The starting design was an 86-residue minibinder that lay edge to edge with a strand of its target, a META domain-containing protein from Delftia.

Target: MEHIASQSALPHQNKDAEYLSAYEWNLQQAFDAVGKEKTNWKTPDSPSIKLWFSKDGDFGTRICNFMKWKYEMDADGSLQIKPGIYTMAGCPEPLMELQKWASDLLSRKFHYTLTTAITNVPPHLQLRFADGSRWELKGEPTSKTK

Starting design: RKYKFDLEVEAPDGKKYTVELYIDKDDEGLIMWAEIYDEDGNKVYAEDGKVDILVQQLDNDSFTAYVLVTDKNGDESLTVFDLTLQ

Computed backbone of the complex, before any changes:
Amino acid sequence: MEHIASQSALPHQNKDAEYLSAYEWNLQQAFDAVGKEKTNWKTPDSPSIKLWFSKDGDFGTRICNFMKWKYEMDADGSLQIKPGIYTMAGCPEPLMELQKWASDLLSRKFHYTLTTAITNVPPHLQLRFADGSRWELKGEPTSKTK
Amino acid sequence: RKYKFDLEVEAPDGKKYTVELYIDKDDEGLIMWAEIYDEDGNKVYAEDGKVDILVQQLDNDSFTAYVLVTDKNGDESLTVFDLTLQ
């Protein structure tokens, strides 16, 4: 029997969290619990929905208001969502409804599947929500490395 | 469950606003939004730059709302509210 001691004195560091933090995640498709594509977020005046993650256990988005949560990533690919911080500006009704839709999904425990980038194929992030719906997101490298 | 808080604030020049903060929460999920009105009942929006609100959730039932009000001279007033769901 071979035992290779872990070289890392950081055995608790989640490599997925580190990978996620290197990208901005742009929503490409959303599906409801029965697999029907949802397009409520694809109106002419809607902003792109983008998620970001930090290695420090934050993730967030801005639709009309800024929303940020703490998260803890479990080994089974689930994200446990912790109390967050919100701005509360007055929003036009369509954006308010969109923000409510996203908050209802993102503030609950959800699961993810990360497919890392390969040559000429950007990374992909699938989120599976508590209500059985899902989001498909494409990663764009952050511009910090300029 | 749905909760509503009426937060009354005043700018340095004396102009008043009402923030109607709404929370829809269950054991895990949270939806939060606000409607902001001036004293004449007109809605105030983010791009007006008059009322800025940050809400921090401390635990399942406790929140702190920070409401910053800016008057037309650029003077600011900050009011802090401690909110508990009942």

The binder's fourth strand paired with the target's, with backbone hydrogen bonds running from binder I53, V55 and Q57 to target M88, Y86 and G84. Its third strand covered Y86 and M88 and reached the target helix bearing K100 and D104, while binder loops met R108 and the stretch from G90 to P92. Throughout, residues numbered below 60 are the binder's and the higher ones are the target's. All structures and binding effects here came from computation, not measurement. Each round modified the parent, meaning the best design up to that point.

Round 1 made Q56V and L58H in the fourth strand, where Q56 had rested on target I85 and L58 had no lasting contact. Introducing the pair raised predicted affinity, and this variant became the parent. V56 stayed on I85, H58 grazed P83, and Q57 gained hydrogen bonds to Y86 and the G84 backbone. Valine favors strands and suits a nonpolar partner, so it may have steadied this edge, though the two changes were not separated.

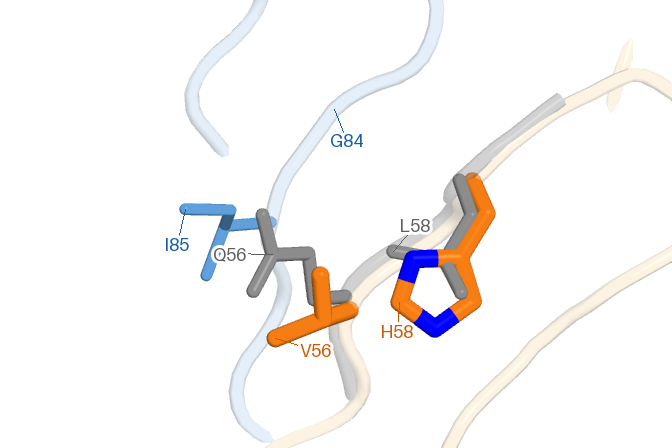
The Q56V and L58H changes near target G84 and I85, with old side chains gray, new ones orange and target residues blue. These views use one predicted model apiece and draw its polar contacts as dashes; some don't hold up in repeat predictions, and the text doesn't count them.

Round 2 combined M32V, I53L and V55I. M32 had spanned Y86 and M88, while I53 and V55 paired with the target strand. For this binder, modelled association was strongly disfavored relative to the parent. The pairing survived and I55 touched Y86, but V32 reached only M88, which lost its contacts with binder L21 and A34. Thinner nonpolar cover over these target side chains was a plausible cause.

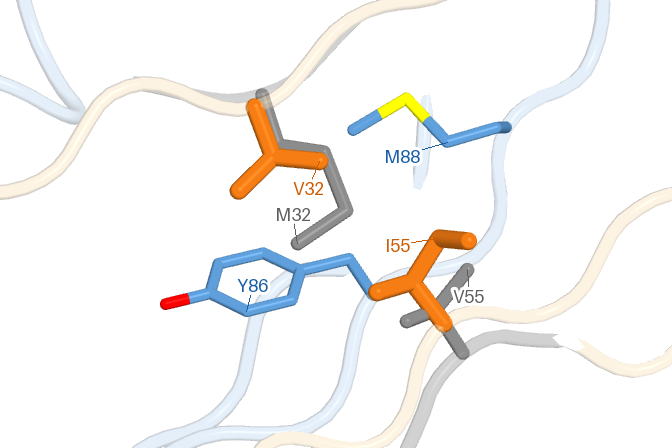
V55I and M32V beside target Y86 and M88.

Round 3 brought Y45E and I53H. Y45 had lain against target C91 and P92, and I53 against M88. Predicted engagement fell sharply, and the complex could not be placed reliably. Both changes put more polar groups against largely nonpolar surface, which may have been the cost.

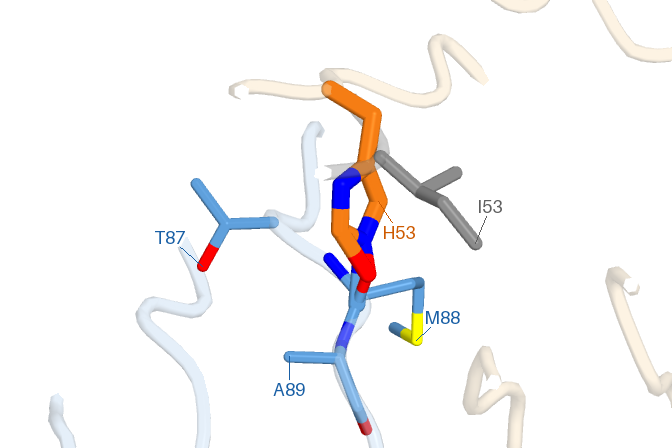
I53H with target T87, M88 and A89.

Round 4 tried I31Q and W33F in the third strand, where I31 had touched K100 and D104, and W33 had touched M96 and K100. Computed affinity turned out much lower. No dependable binding arrangement emerged, so it is only an inference that a more polar residue and a smaller ring fitted the helix less well.

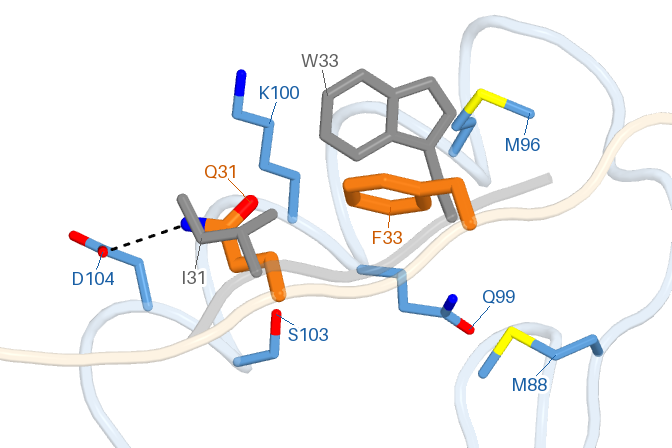
I31Q and W33F among target M88, M96, Q99, K100, S103 and D104.

Round 5 paired D26S with L54I. D26 had formed a salt bridge with R108, and L54 had leaned on I85. Introducing them lowered predicted affinity. S26 held R108 by a hydrogen bond without the charge attraction, and I54 merely skimmed I85, Y86 and T87. Either looser contact could account for the decline.

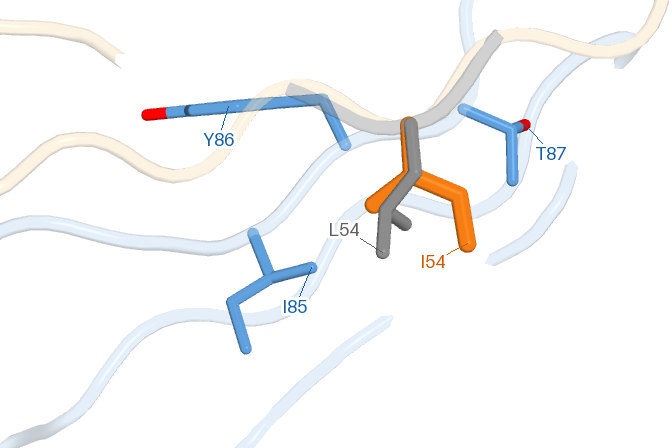
L54I opposite target I85, Y86 and T87.

Round 6 made Y45N and A46I in the loop where Y45 met C91 and P92 and A46 shared a backbone hydrogen bond with G90. Association was predicted to be far less favorable than the parent's. N45 found no regular partner, I46 sat on A89 without the G90 bond, and Q57 lost its bond to Y86. The loop appeared to have shifted, and a new salt bridge from binder K43 to target E93 did not compensate.

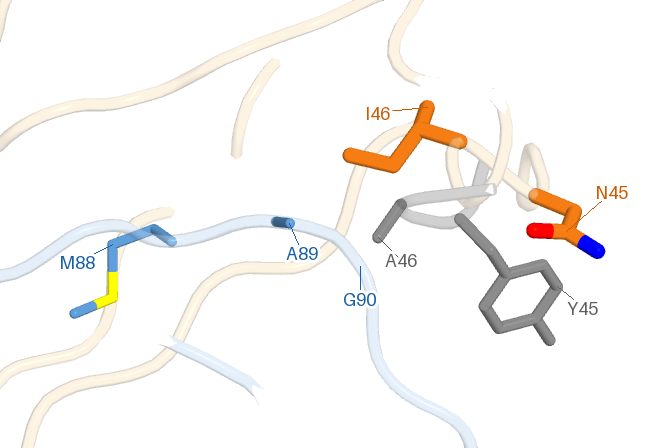
A46I and Y45N near target M88, A89 and G90, with the old binder superposed on the new pose.

Round 7 introduced E28R and L54E. E28 had only brushed S107 and R108, while L54 rested on I85. The modelled effect on engagement was a steep drop, leaving the binder's position uncertain. Arginine near R108 would invite repulsion, and glutamate would be a poor partner for I85, but the two effects could not be told apart.

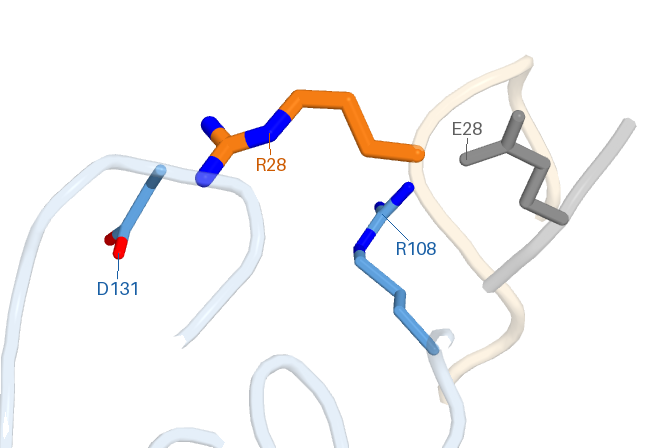
E28R near target R108 and D131, with the variant overlaid on the parent's pose.

Round 8 combined E28K, I31V and I53D, at positions that had bordered R108, touched K100 and D104, and covered M88, respectively. Predicted affinity came out far lower. K28 remained marginal, V31 kept only D104, and binder L30 lost its contact with Y86 and its hydrogen bond to S103. D53 still touched M88 and bonded to its backbone, but without the former backbone-to-backbone link. A charge at this nonpolar strand position was a likely contributor.

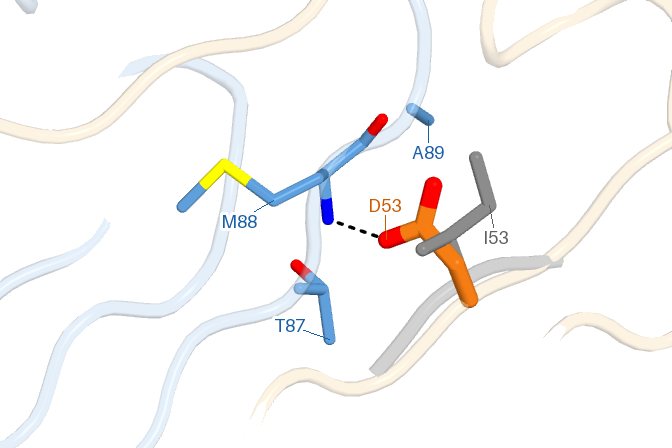
I53D facing target T87, M88 and A89.

Round 9 made I31K and I36W, where I31 had lain against the helix and I36 against A89. Introducing these greatly reduced computed affinity. K31 touched D104 but not K100, and W36 traded the A89 contact for a hydrogen bond to the M88 backbone. The L30–S103 and Q57–Y86 bonds disappeared. Like charge near K100, or the bulk of tryptophan, may have disturbed the fit.

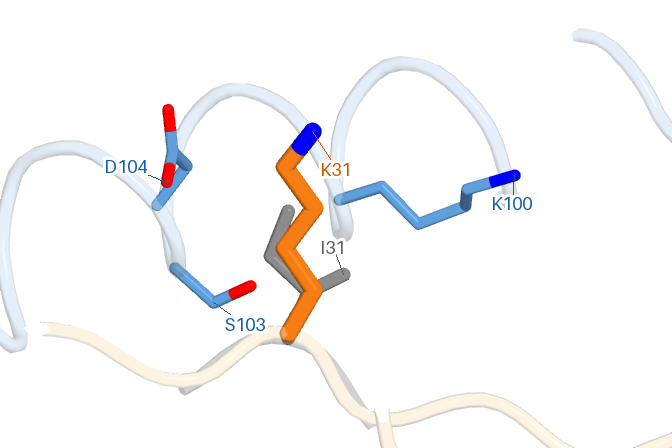
I31K beside target K100, S103 and D104.

Round 10 tested L21F and V56M. L21, in the second strand, had touched M88, and V56 had touched I85. Modelled association was on par with the parent, which was retained. F21 kept M88, and V55 gained contacts with Y86 and M88. M56, however, only grazed G84 and I85, and Q57 lost the bond to the G84 backbone it had acquired in round 1. Gains and losses may have cancelled.

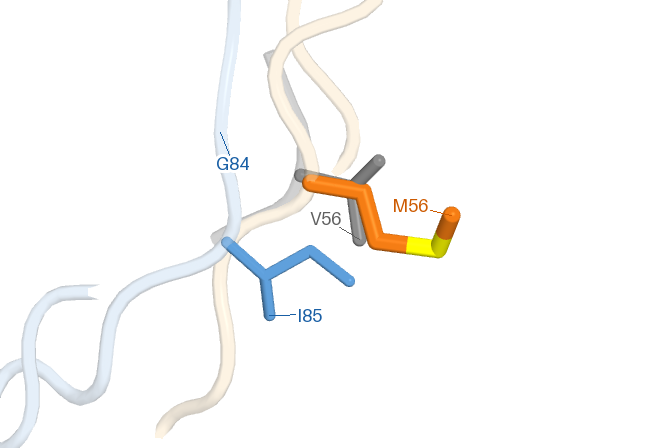
V56M next to target G84 and I85.

Round 11 placed L21Y at that same M88 contact and E28W at the fringe near S107 and R108. Predicted engagement was greatly reduced, with no trustworthy model of the complex. Since phenylalanine had been accommodated at 21, suspicion fell on the added hydroxyl or on the large ring at 28.

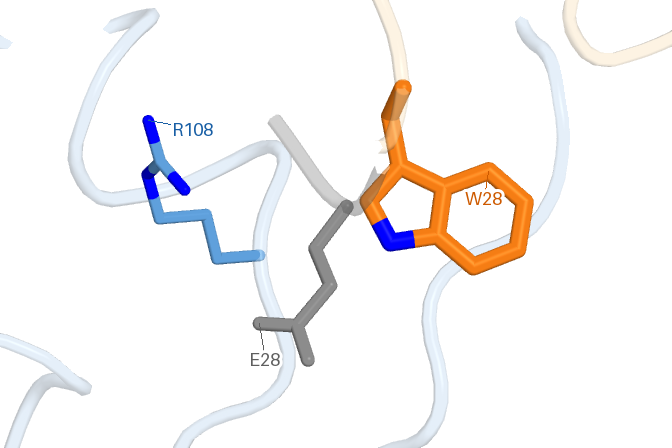
E28W near target R108, with the variant overlaid on the parent's pose.

Round 12 made I31L and V56A, at the contacts with K100 and D104 and with I85. Affinity was computed to be much lower. L31 kept only K100, A56 scarcely reached G84 and I85, and both the L30–S103 bond and the added Q57–G84 bond were lost. Alanine was probably too short to cover I85, and leucine's different branching may have suited the helix less.

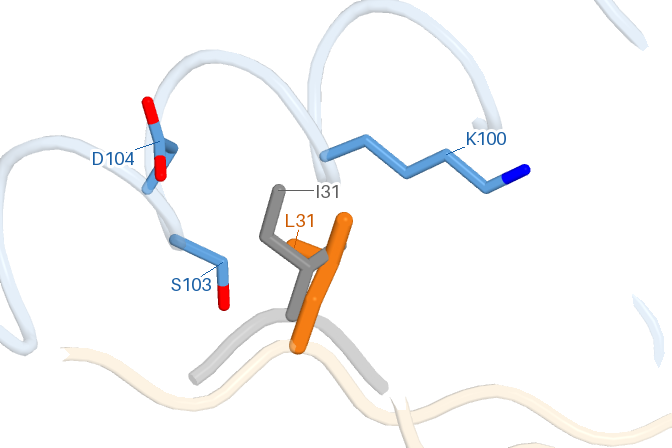
I31L against target K100, S103 and D104.

Round 13 tried E28Y and V56P, replacing a light touch near R108 and the contact with I85. Introducing the two sharply lowered predicted affinity and left the docking unresolved. Proline lacks an amide hydrogen and restricts the backbone, so it could have distorted the pairing strand, although the tyrosine could not be cleared.

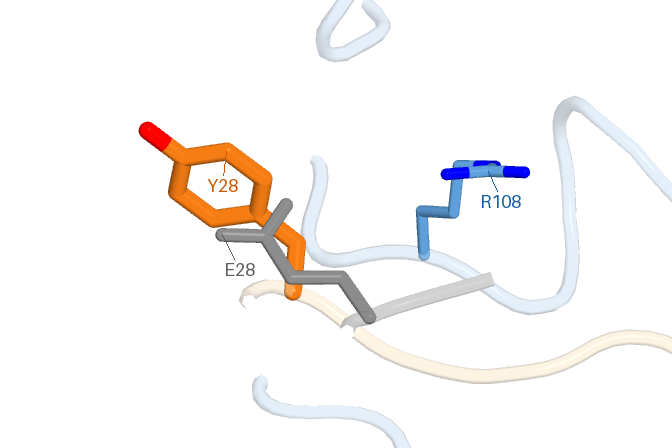
E28Y alongside target R108.

Round 14 brought D26K and V55W. D26 had been the salt-bridge partner of R108, and V55 had bonded to the Y86 backbone. Predicted association was heavily disfavored, and no credible placement was found. Lysine would turn attraction to R108 into repulsion, and tryptophan might crowd the middle of the strand pairing.

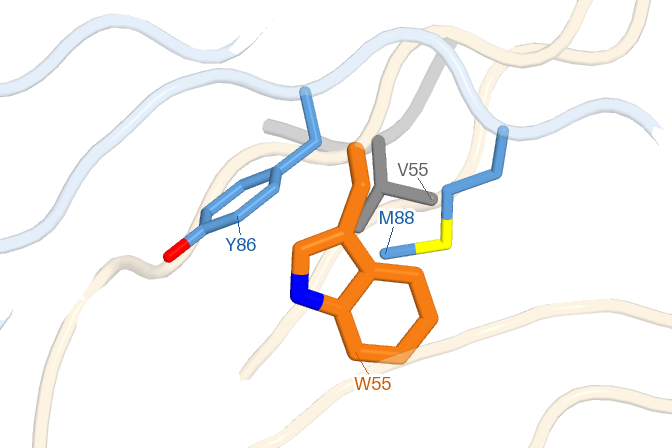
V55W with target Y86 and M88.

Round 15 made M32R and A34E in the third strand. Both old residues had touched M88, and M32 also Y86. Modelled engagement dropped far below the parent's, with the pose again in doubt. Burying charged groups against methionine and an aromatic ring would be costly, which offered a likely explanation.

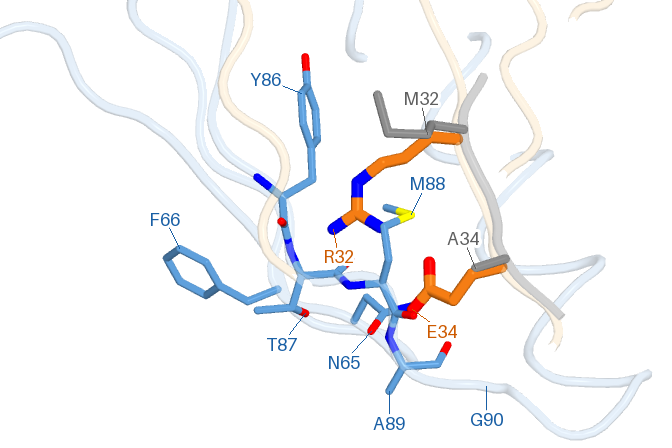
M32R and A34E near target N65, F66 and Y86 through G90, with the variant overlaid on the parent's pose.

Round 16 paired I31T, at the contact with K100 and D104, with V55I, opposite Y86. Predicted affinity was essentially unchanged, and the parent stayed. T31 touched S103 and D104, I55 lay against Y86 and M88, and M32 gained a backbone hydrogen bond to Q99. The L30–S103 bond vanished here too, so its loss alone seemed insufficient to explain the earlier declines. The tolerance of I55 also pointed toward M32V or I53L as the trouble in round 2.

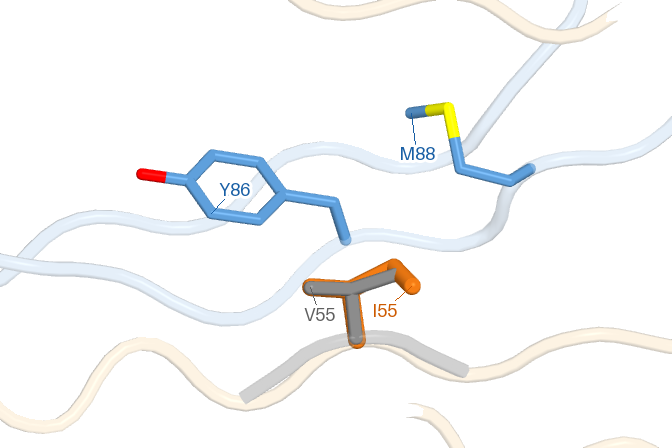
V55I beside target Y86 and M88.

Round 17 made K50A and I53M. K50, in a loop, had no persistent target contact, while I53 paired with M88 and touched its side chain. Introducing them raised computed affinity, and the variant became the parent. A50 stayed off the interface, and M53 preserved both interactions. V55 gained contact with M88 as L21 lost it, and M32 bonded to Q99 through the backbone. Flexible, nonpolar methionine may have let the residues around M88 settle better, though an indirect effect of K50A remained possible.

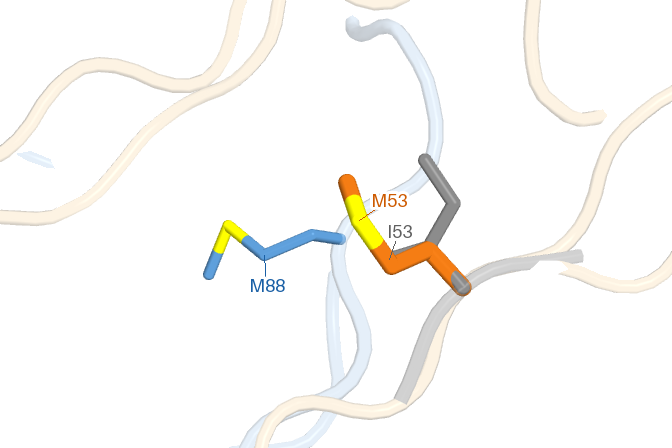
I53M against target M88.

Round 18 combined A34P, Y45H and V55I. A34 had touched M88, Y45 had lain on C91 and P92, and V55 by then met both Y86 and M88. Predicted association was favored over the parent, so all three were carried forward. P34 and I55 kept those contacts, while H45 only brushed G90. Binder E28 settled against R108 and A46 against A89, but the M32–Q99 bond and the W33–M96 and I36–A89 contacts were lost. Slightly larger nonpolar side chains may have enclosed M88 better, though the contacts did not clearly explain the gain.

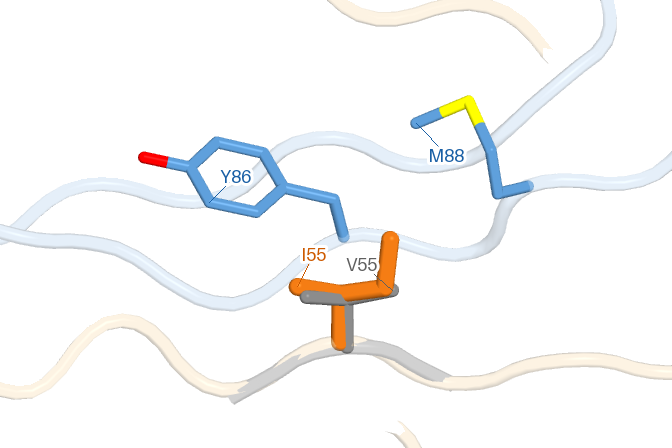
V55I in this variant, with target Y86 and M88.

Round 19 tested G29D and V56A. G29 had sat lightly against S107 and R108, and V56 against I85. Modelled engagement was much reduced, and the binder had no reliable position. The loop may have needed glycine's small size or backbone freedom, while alanine at 56 had now accompanied a large decline twice.

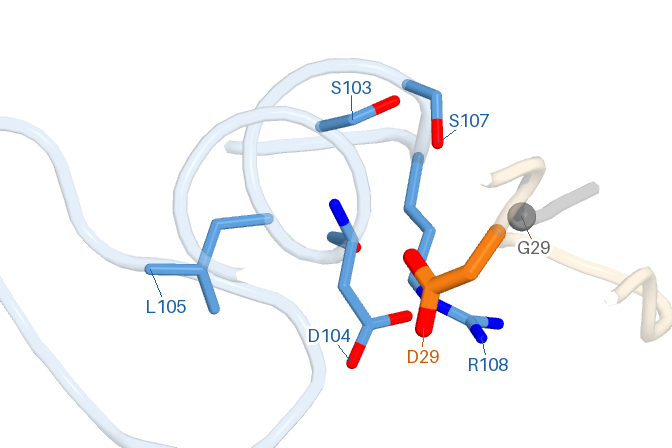
G29D near target S103, D104, L105, S107 and R108, with the variant overlaid on the parent's pose.

The best design overall was that of round 18, carrying A34P, Y45H, K50A, I53M, V55I, Q56V and L58H. It was predicted to bind far better than the start, with a confidently modelled interface.

Final design: RKYKFDLEVEAPDGKKYTVELYIDKDDEGLIMWPEIYDEDGNKVHAEDGAVDMLIVQHDNDSFTAYVLVTDKNGDESLTVFDLTLQ

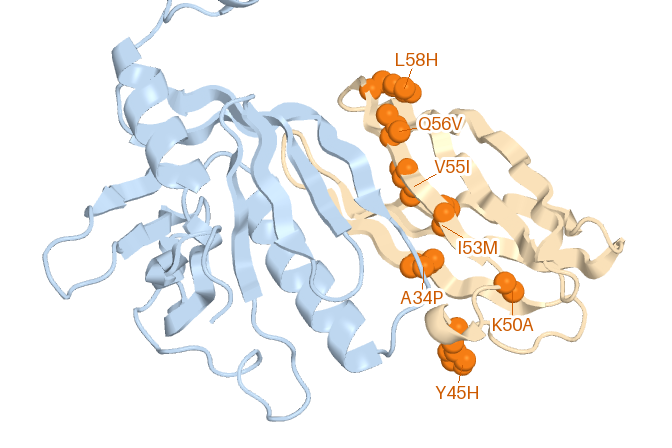
The final complex, with the target pale blue, the binder pale orange and side chains that differ from the start as orange spheres.

The predictions favored, above all, a binder that paired with the target strand and covered its exposed side chains. Binder positions 53, 55 and 57 supplied backbone bonds to M88, Y86 and G84, and A46 added one to G90. Around Y86 and M88, the preferred residues were nonpolar and moderate in size: L30, M32, P34, M53 and I55. Target I85 was best served by L54 and V56, with Q57 providing further hydrogen bonds nearby.

At the helix, the best design kept I31 and W33 against K100, although threonine was tolerated at 31 alongside V55I. Near R108 it kept acidic D26 and E28, followed by G29. The tyrosine contact from position 45 to C91 and P92 appeared dispensable.

Because changes always came in groups, these preferences remained inferences. The predictions argued against charged residues facing I85, Y86 or M88, positive charge near R108, large rings at 28, 36 or 55, and alanine or proline at 56.